# Binding a strand edge on a MaoC-like protein

An exposed β-strand offers a binder backbone hydrogen bonds, but water offers those too. The chemical problem is to pair with the strand while also satisfying the oily and charged side chains around it. Our target is a MaoC-like domain-containing protein from the Terrabacteria group.

Target sequence: MAASAEFKEQVRRAFAAIQPGQRYVFRRTFTEGDMALFCGLTGDYNPYHLDETFARASWYGRRILPGLLTGSMITHIGGLLGFVATEMHFRYLKAVYPGETVTCTVTFAEKDEEQRLLSAQASFVNQDGVEVLQAWFKGFPTFIRLQAEPSP

Starting binder: MRDPDDELEMIARLMERAEEELKKDGEIDEDELRRMLREEFGVDVDVRIYVVDGTIFLVLSDR

Computed backbone of the complex, before any changes:
């Protein structure tokens, strides 16, 4: 089934609306519950995330967040744009512990008008101003869902 | 954009102020945030602020 003309126009508008240099920012605090849910959902039972005795003996001294859980912050922004990612690259710089707050900044850099693809980079900074993760990705938006919510 | 460290400090300050305004007033004054950016950081940056399911998202564009 081919996409509707209305949907195709929506995609064109979304691509046009995002400009190089625009930065999308949000932050969140990661909890023990978030970590447990992520590990349960993914099947990632790595003892660095789940085994307190193992983690306490390790370089980290405590259980650490799975790197992909931290990195998943870019998919939150992606969800607001209907973003279809074609590739993602992550560089892990520093462990994130439960209770830490991470600010994710996505900066759109290159816009390939011919292929209709966007390139972006993401910076992840903890509450102490330390960068914990870097990401780069490519893809395209299909809508922009960034409307102010109506007041009750 | 300027020095990356300045960008990070600006974003942290902006997010803190937006969160404070939302909690205190129930709304965020974008013009006041733009004035803060000009006065404290010397930048003229377009700021759009969205609250989606209780989460604050900032969209920043250089002039």
């Amino acid at each position: 089934m081919a996409a509707s003309a209305e949907f195709k126009e929506q995609v064109r508008r979304a691509f046009a609306a995002i400009q190089p240099g625009q930065r999308y920012v949000f932050r969140r605090t990661f909890t023990e519950g978030d970590m447990a849910l992520f590990c349960g959902l993914t099947g990632d039972y790595n003892p660095y995330h789940l085994d307190e005795t193992f983690a306490r003996a390790s370089w980290y001294g405590r259980r650490i967040l799975p790197g992909l859980l931290t990195g998943s912050m870019i998919t939150h922004i992606g969800g607001l744009l209907g973003f279809v990612a074609t590739e993602m690259h992550f560089r892990y710089l520093k462990a994130v512990y439960p209770g830490e707050t991470v600010t994710c900044t996505v900066t759109f850099a290159e816009k390939d008008e011919e292929q209709r693809l966007l390139s972006a980079q993401a910076s992840f900074v903890n509450q102490d101003g330390v960068e914990v993760l870097q990401a780069w990705f490519k893809g395209f938006p299909t809508f922009i869902r960034l409307q102010a919510e109506p007041s009750p | 954009m300027r020095d990356p460290d300045d960008e990070l400090e600006m974003i942290a300050r902006l997010m803190e102020r937006a969160e404070e305004e939302l909690k205190k007033d129930g709304e965020i004054d974008e013009d006041e945030l733009r004035r803060m950016l000009r006065e404290e950081f010397g930048v003229d940056v377009d700021v759009r602020i969205y609250v989606v399911d209780g989460t604050i998202f900032l969209v920043l564009s250089d002039r």

The 63-residue minibinder lays its second strand alongside target Arg23 to Val25, with its first helix covering the neighbouring surface. All structures and binding effects here are computed, and none has been measured. Each trial modifies the baseline, the best design so far.

## 1. What does Leu60Ile do in the pairing strand?

Result: The change is predicted to be tolerated, and the baseline stays. Like leucine, isoleucine hydrogen-bonds through its backbone to target Arg23 and rests against that residue. Binder Glu7 loses its packing with Arg23, at no evident cost.

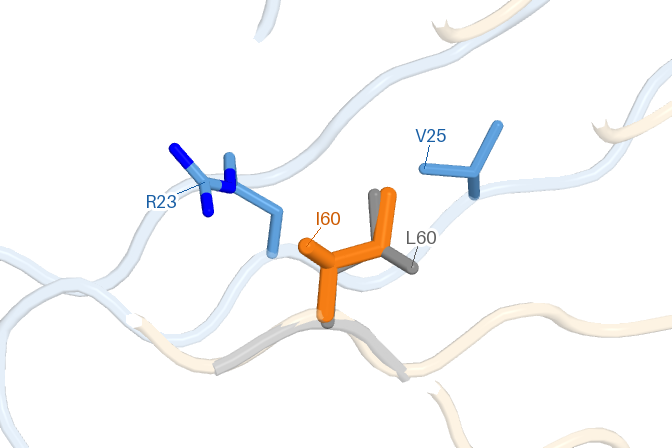
Leu60Ile beside target Arg23 and Val25, with the old side chain gray, the new one orange and target residues blue. The close-ups each come from a single predicted structure, whose polar contacts are dashed; the text follows the consensus of the predictions, so the two can differ.

## 2. How does Glu16Lys/Phe57Ser/Leu60Met fare?

Result: It scores far below the baseline and is dropped. No reliable bound arrangement emerges. Binder Phe57 had nestled among target Phe26, His76, Ile77 and Leu80, a patch that small, polar serine probably cannot cover. Lys16 also brings positive charge near target Arg27, and Met60 alters the pairing strand, so the blame cannot be assigned.

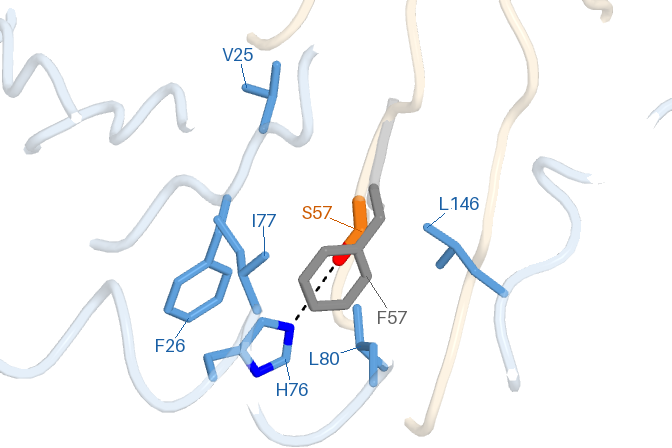
Phe57Ser with target Phe26, His76, Ile77 and Leu80.

## 3. What follows from Leu8Ile/Ala12Gln/Ser61Thr?

Result: The predicted effect is positive, and this becomes the baseline. In the helix, Ile8 keeps leucine's contact with target Val125, while Gln12 reaches farther than alanine to hydrogen-bond with the backbone of target Asn126. In the strand, Thr61 packs and hydrogen-bonds with target Gln22, which serine only grazed. Any of these changes could contribute.

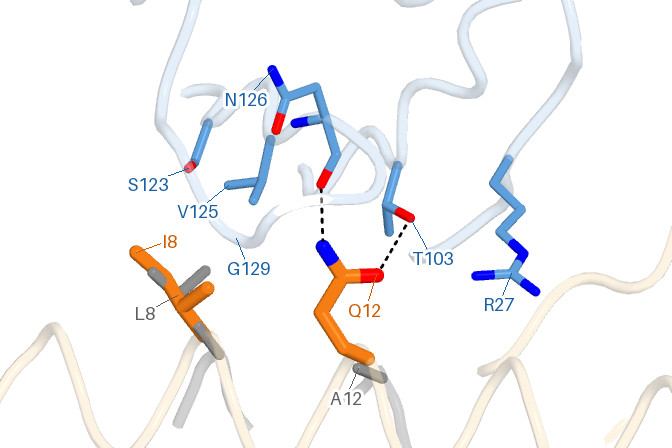
Ala12Gln and Leu8Ile near target Arg27, Val125 and Asn126.

## 4. What happens with Gln12Leu?

Result: The design scores level with the baseline, so Gln12 stays. Leucine gives up the hydrogen bond to target Asn126 and leans on target Thr103 instead. That bond appears replaceable by nonpolar contact.

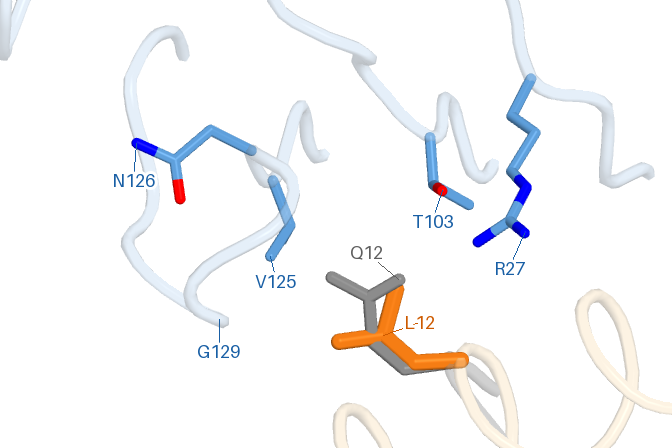
Gln12Leu near target Thr103 and Asn126.

## 5. Where does Glu19Leu/Tyr50Phe/Leu58Glu lead?

Result: The combination is predicted to be severely damaging and is discarded. The binder has no dependable placement. Leu19 cannot keep glutamate's salt bridge to target Arg27, and Glu58 puts a charge where the strand pairs with hydrophobic target Val25. Both are plausible causes, though Phe50 also removes a hydroxyl from the ring lying against target Leu146 and Gln147.

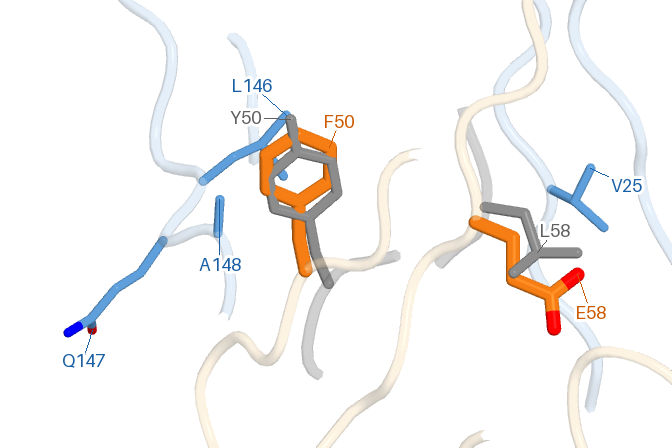
Tyr50Phe and Leu58Glu with target Val25, Leu146 and Gln147.

## 6. How does the first strand respond to Val45Ala/Tyr50Glu?

Result: The pair is expected to hurt binding and is not kept. Ala45 loses valine's faint contact with target Arg23. Glu50 touches target Arg145 and Leu146 but leaves Gln147, and binder Phe57 slips off target Ile77. A carboxylate may cover this surface less well than a ring, although neither change is tested alone.

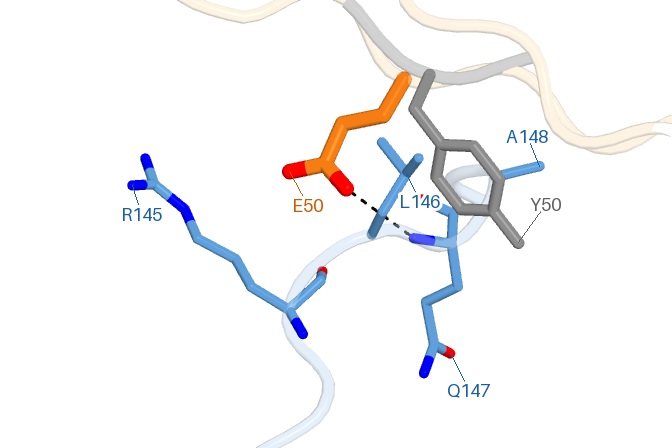
Tyr50Glu beside target Arg145, Leu146 and Gln147.

## 7. Does Glu16Asp/Arg48Lys matter, with charges unchanged?

Result: It scores above the baseline and replaces it. In the helix, Glu16 only brushed target Arg27, whereas the shorter Asp16 forms a salt bridge with it. Binder Phe57 also gains contact with target Leu146, and Leu60 with target Val25. Neither residue at position 48 steadily touches the target, making the salt bridge the likelier, though unproven, explanation.

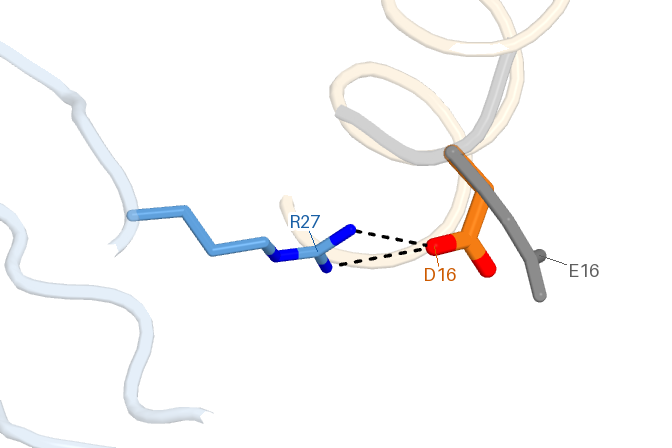
Glu16Asp beside target Arg27.

## 8. What does the extra carbon in Val59Ile do?

Result: The predicted effect is neutral, and valine remains. Both branched, nonpolar side chains sit against target Tyr24, so the added bulk seems to fit without offering much.

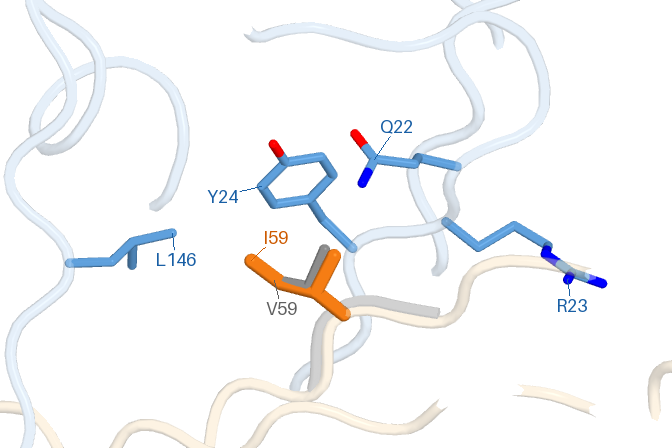
Val59Ile beside target Tyr24.

## 9. What comes of Ile49Thr/Phe57Tyr/Leu58Ala?

Result: These changes are predicted to be tolerated, leaving the baseline in place. Tyr57 holds on to target Phe26, Ile77 and Leu80 but loses His76 and Leu146. Thr49 just reaches target Ala148. Ala58 preserves the hydrogen bond to target Val25, which uses the backbone and so need not require a large side chain.

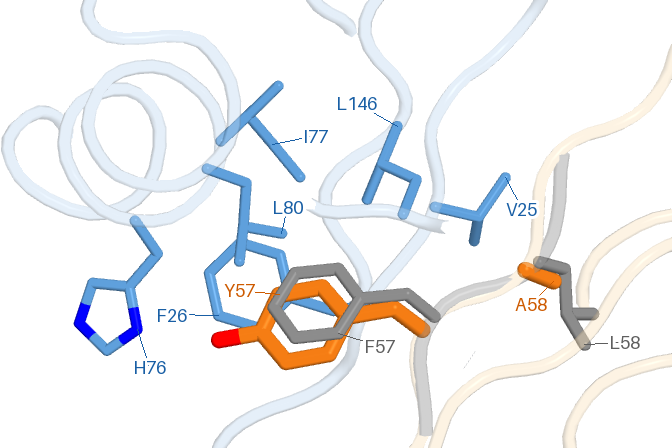
Phe57Tyr and Leu58Ala with target Val25, Phe26, Ile77 and Leu80.

## 10. What does Pro4His do at the start of the helix?

Result: The change is predicted to be advantageous and joins the baseline. Proline made no lasting target contact. Histidine, whose ring can donate a hydrogen bond, both bonds to and lies against target Glu131. This probably explains the gain, which comes despite binder Thr55 losing contact with target His76.

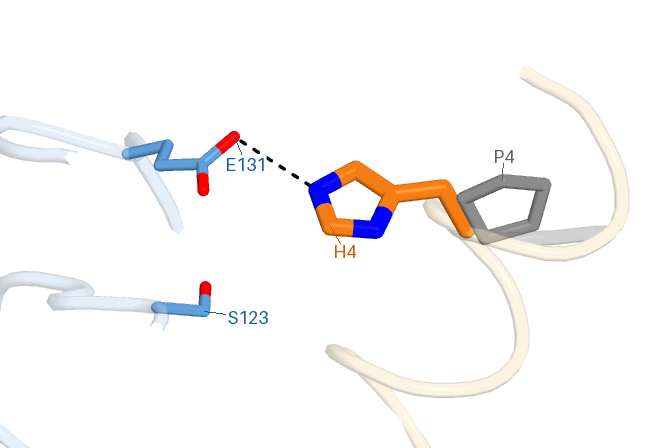
Pro4His near target Ser123 and Glu131.

## 11. How does Val59Asn fare in the pairing strand?

Result: The predicted effect is negative, so Val59 stays. Asparagine still touches target Tyr24, but binder Thr61 loses its hydrogen bond and packing with target Gln22. Since isoleucine was tolerated, a branched hydrophobic residue may suit the aromatic neighbour and support the strand better than a polar amide.

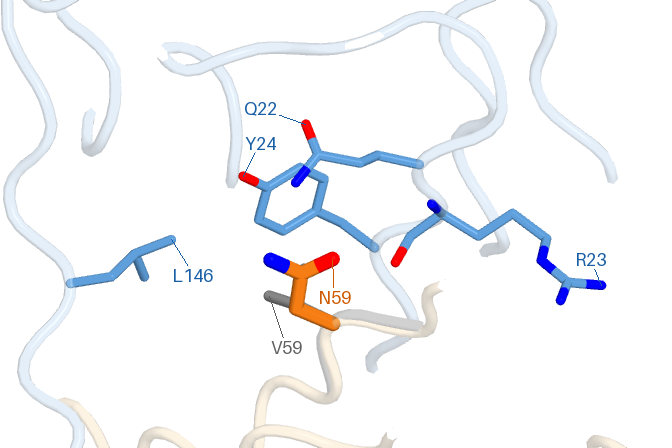
Val59Asn near target Gln22 and Tyr24.

## 12. What happens when Asp16Phe trades a charge for a ring?

Result: The change is expected to hurt, and Asp16 is retained. The salt bridge to target Arg27 disappears, and phenylalanine finds no stable contact in return. Binder Gln12 also loses a hydrogen bond it had been making to Arg27. This supports a preference for a short acidic side chain here.

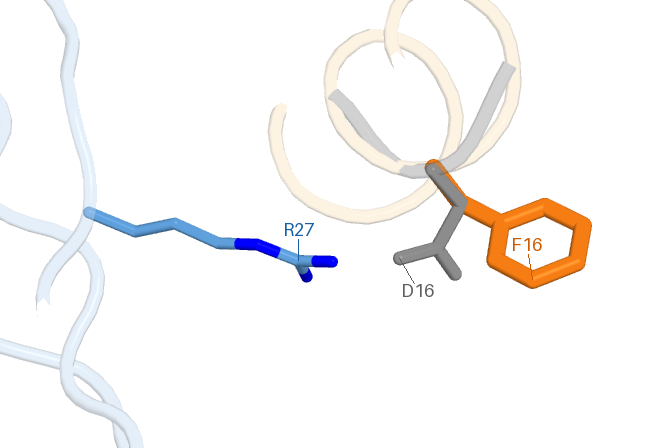
Asp16Phe beside target Arg27.

## 13. What is the effect of Arg38Lys/Leu58Ala/Val59Ile?

Result: The design scores about the same as the baseline and is not adopted. Position 38, in the second helix, stays clear of the target, and Ala58 again keeps the backbone bond to target Val25. Ile59 extends from target Tyr24 to Gln22 and Leu146, while binder Leu60 loses Val25. These shifts may offset each other.

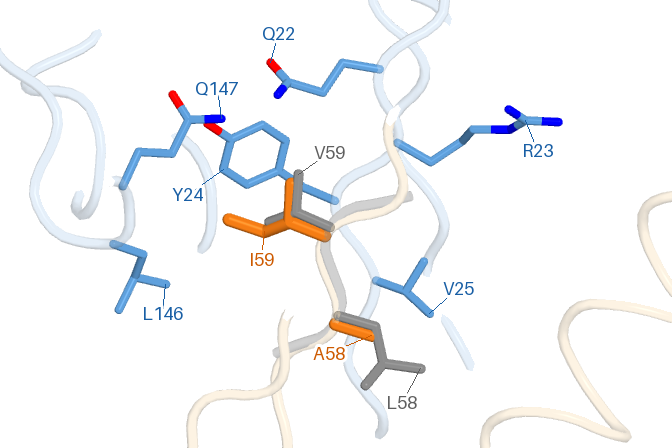
Val59Ile and Leu58Ala with target Gln22, Tyr24, Val25 and Leu146.

## 14. How do the changes in Phe57Tyr/Leu60Ile combine?

Result: Together they are predicted to be damaging, and neither is kept. Tyr57 hydrogen-bonds to target His76 but leaves Ile77, while Ile60 keeps target Arg23 but lacks leucine's contact with Val25. Each was tolerated in an earlier design, so the cost may arise from combined packing losses or from the altered baseline.

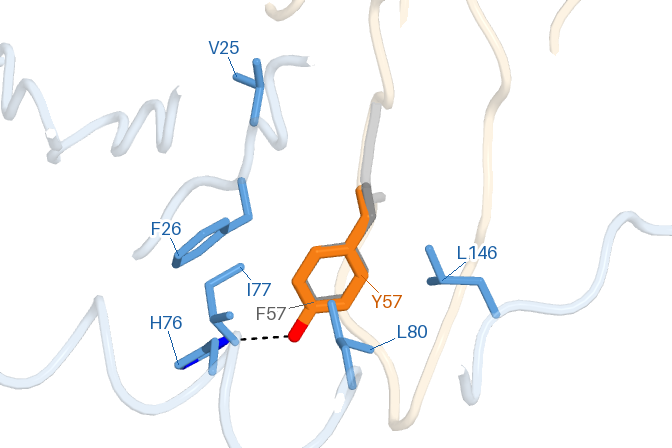
Phe57Tyr with target Phe26, His76, Ile77 and Leu80.

## 15. What does Val51Phe/Thr61Asn/Asp62Trp bring?

Result: It scores below the baseline and is set aside. Phe51 reaches target Glu149 and Ser151, where valine only skimmed Ala148, and Asn61 maintains threonine's interactions with target Gln22. Trp62 lies against target Arg23 but forfeits aspartate's salt bridge, and binder Gln12 loses its bond to target Arg27. The lost polar contacts may outweigh the added packing.

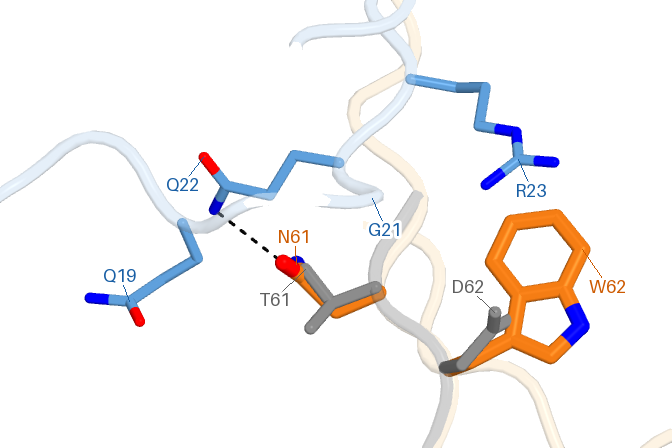
Thr61Asn and Asp62Trp near target Gln22 and Arg23.

## 16. Does Glu9Ala in the first helix make a difference?

Result: The predicted effect is neutral, and Glu9 stays. Neither side chain engages the target consistently, so this charge appears dispensable.

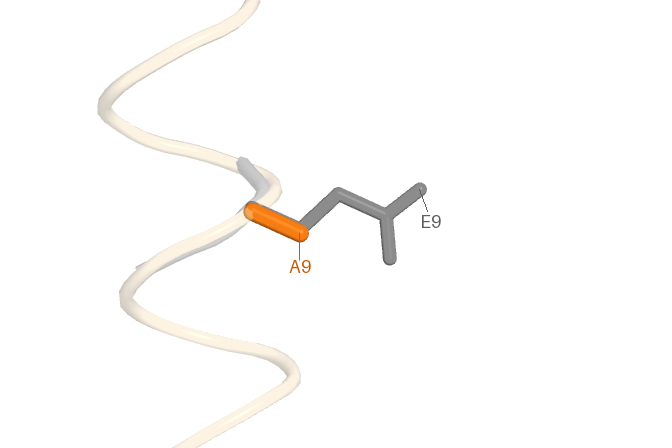
Glu9Ala, with no target residue close enough to draw.

## What the target wants

The best design carries Pro4His/Leu8Ile/Ala12Gln/Glu16Asp/Arg48Lys/Ser61Thr. It scores far above the start, and its interface is predicted with confidence.

Final binder: MRDHDDEIEMIQRLMDRAEEELKKDGEIDEDELRRMLREEFGVDVDVKIYVVDGTIFLVLTDR

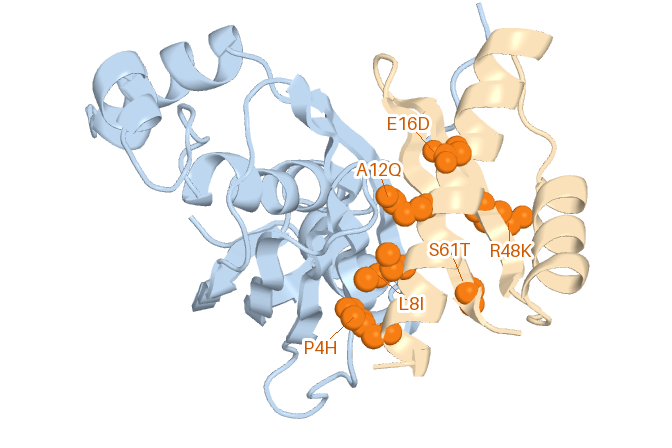
The final complex, with the target pale blue, the binder pale orange and side chains that differ from the start as orange spheres.

The predictions favor a strand that pairs with target Val25 and Arg23 through the backbones of binder positions 58 and 60. Leucine serves at both, and alanine is tolerated at 58. Around that pairing, they favor Phe57 on the target's Phe26, Ile77 and Leu80 patch, valine or isoleucine at 59 against target Tyr24, and Tyr50 against target Leu146. Binder Ile8, Ile11 and Met15 supply the helix's nonpolar contacts.

The favored polar contacts have specific partners: binder Asp16 and Glu19 with target Arg27, Glu7 and Asp62 with target Arg23, His4 with target Glu131, and Thr61 with target Gln22. Position 12 accepts glutamine or leucine.

The predictions argue most directly against asparagine at 59 and phenylalanine at 16. Evidence from combined changes also cautions against serine at 57, glutamate at 50 or 58, Tyr57 together with Ile60, and removing the acids at 19 or 62.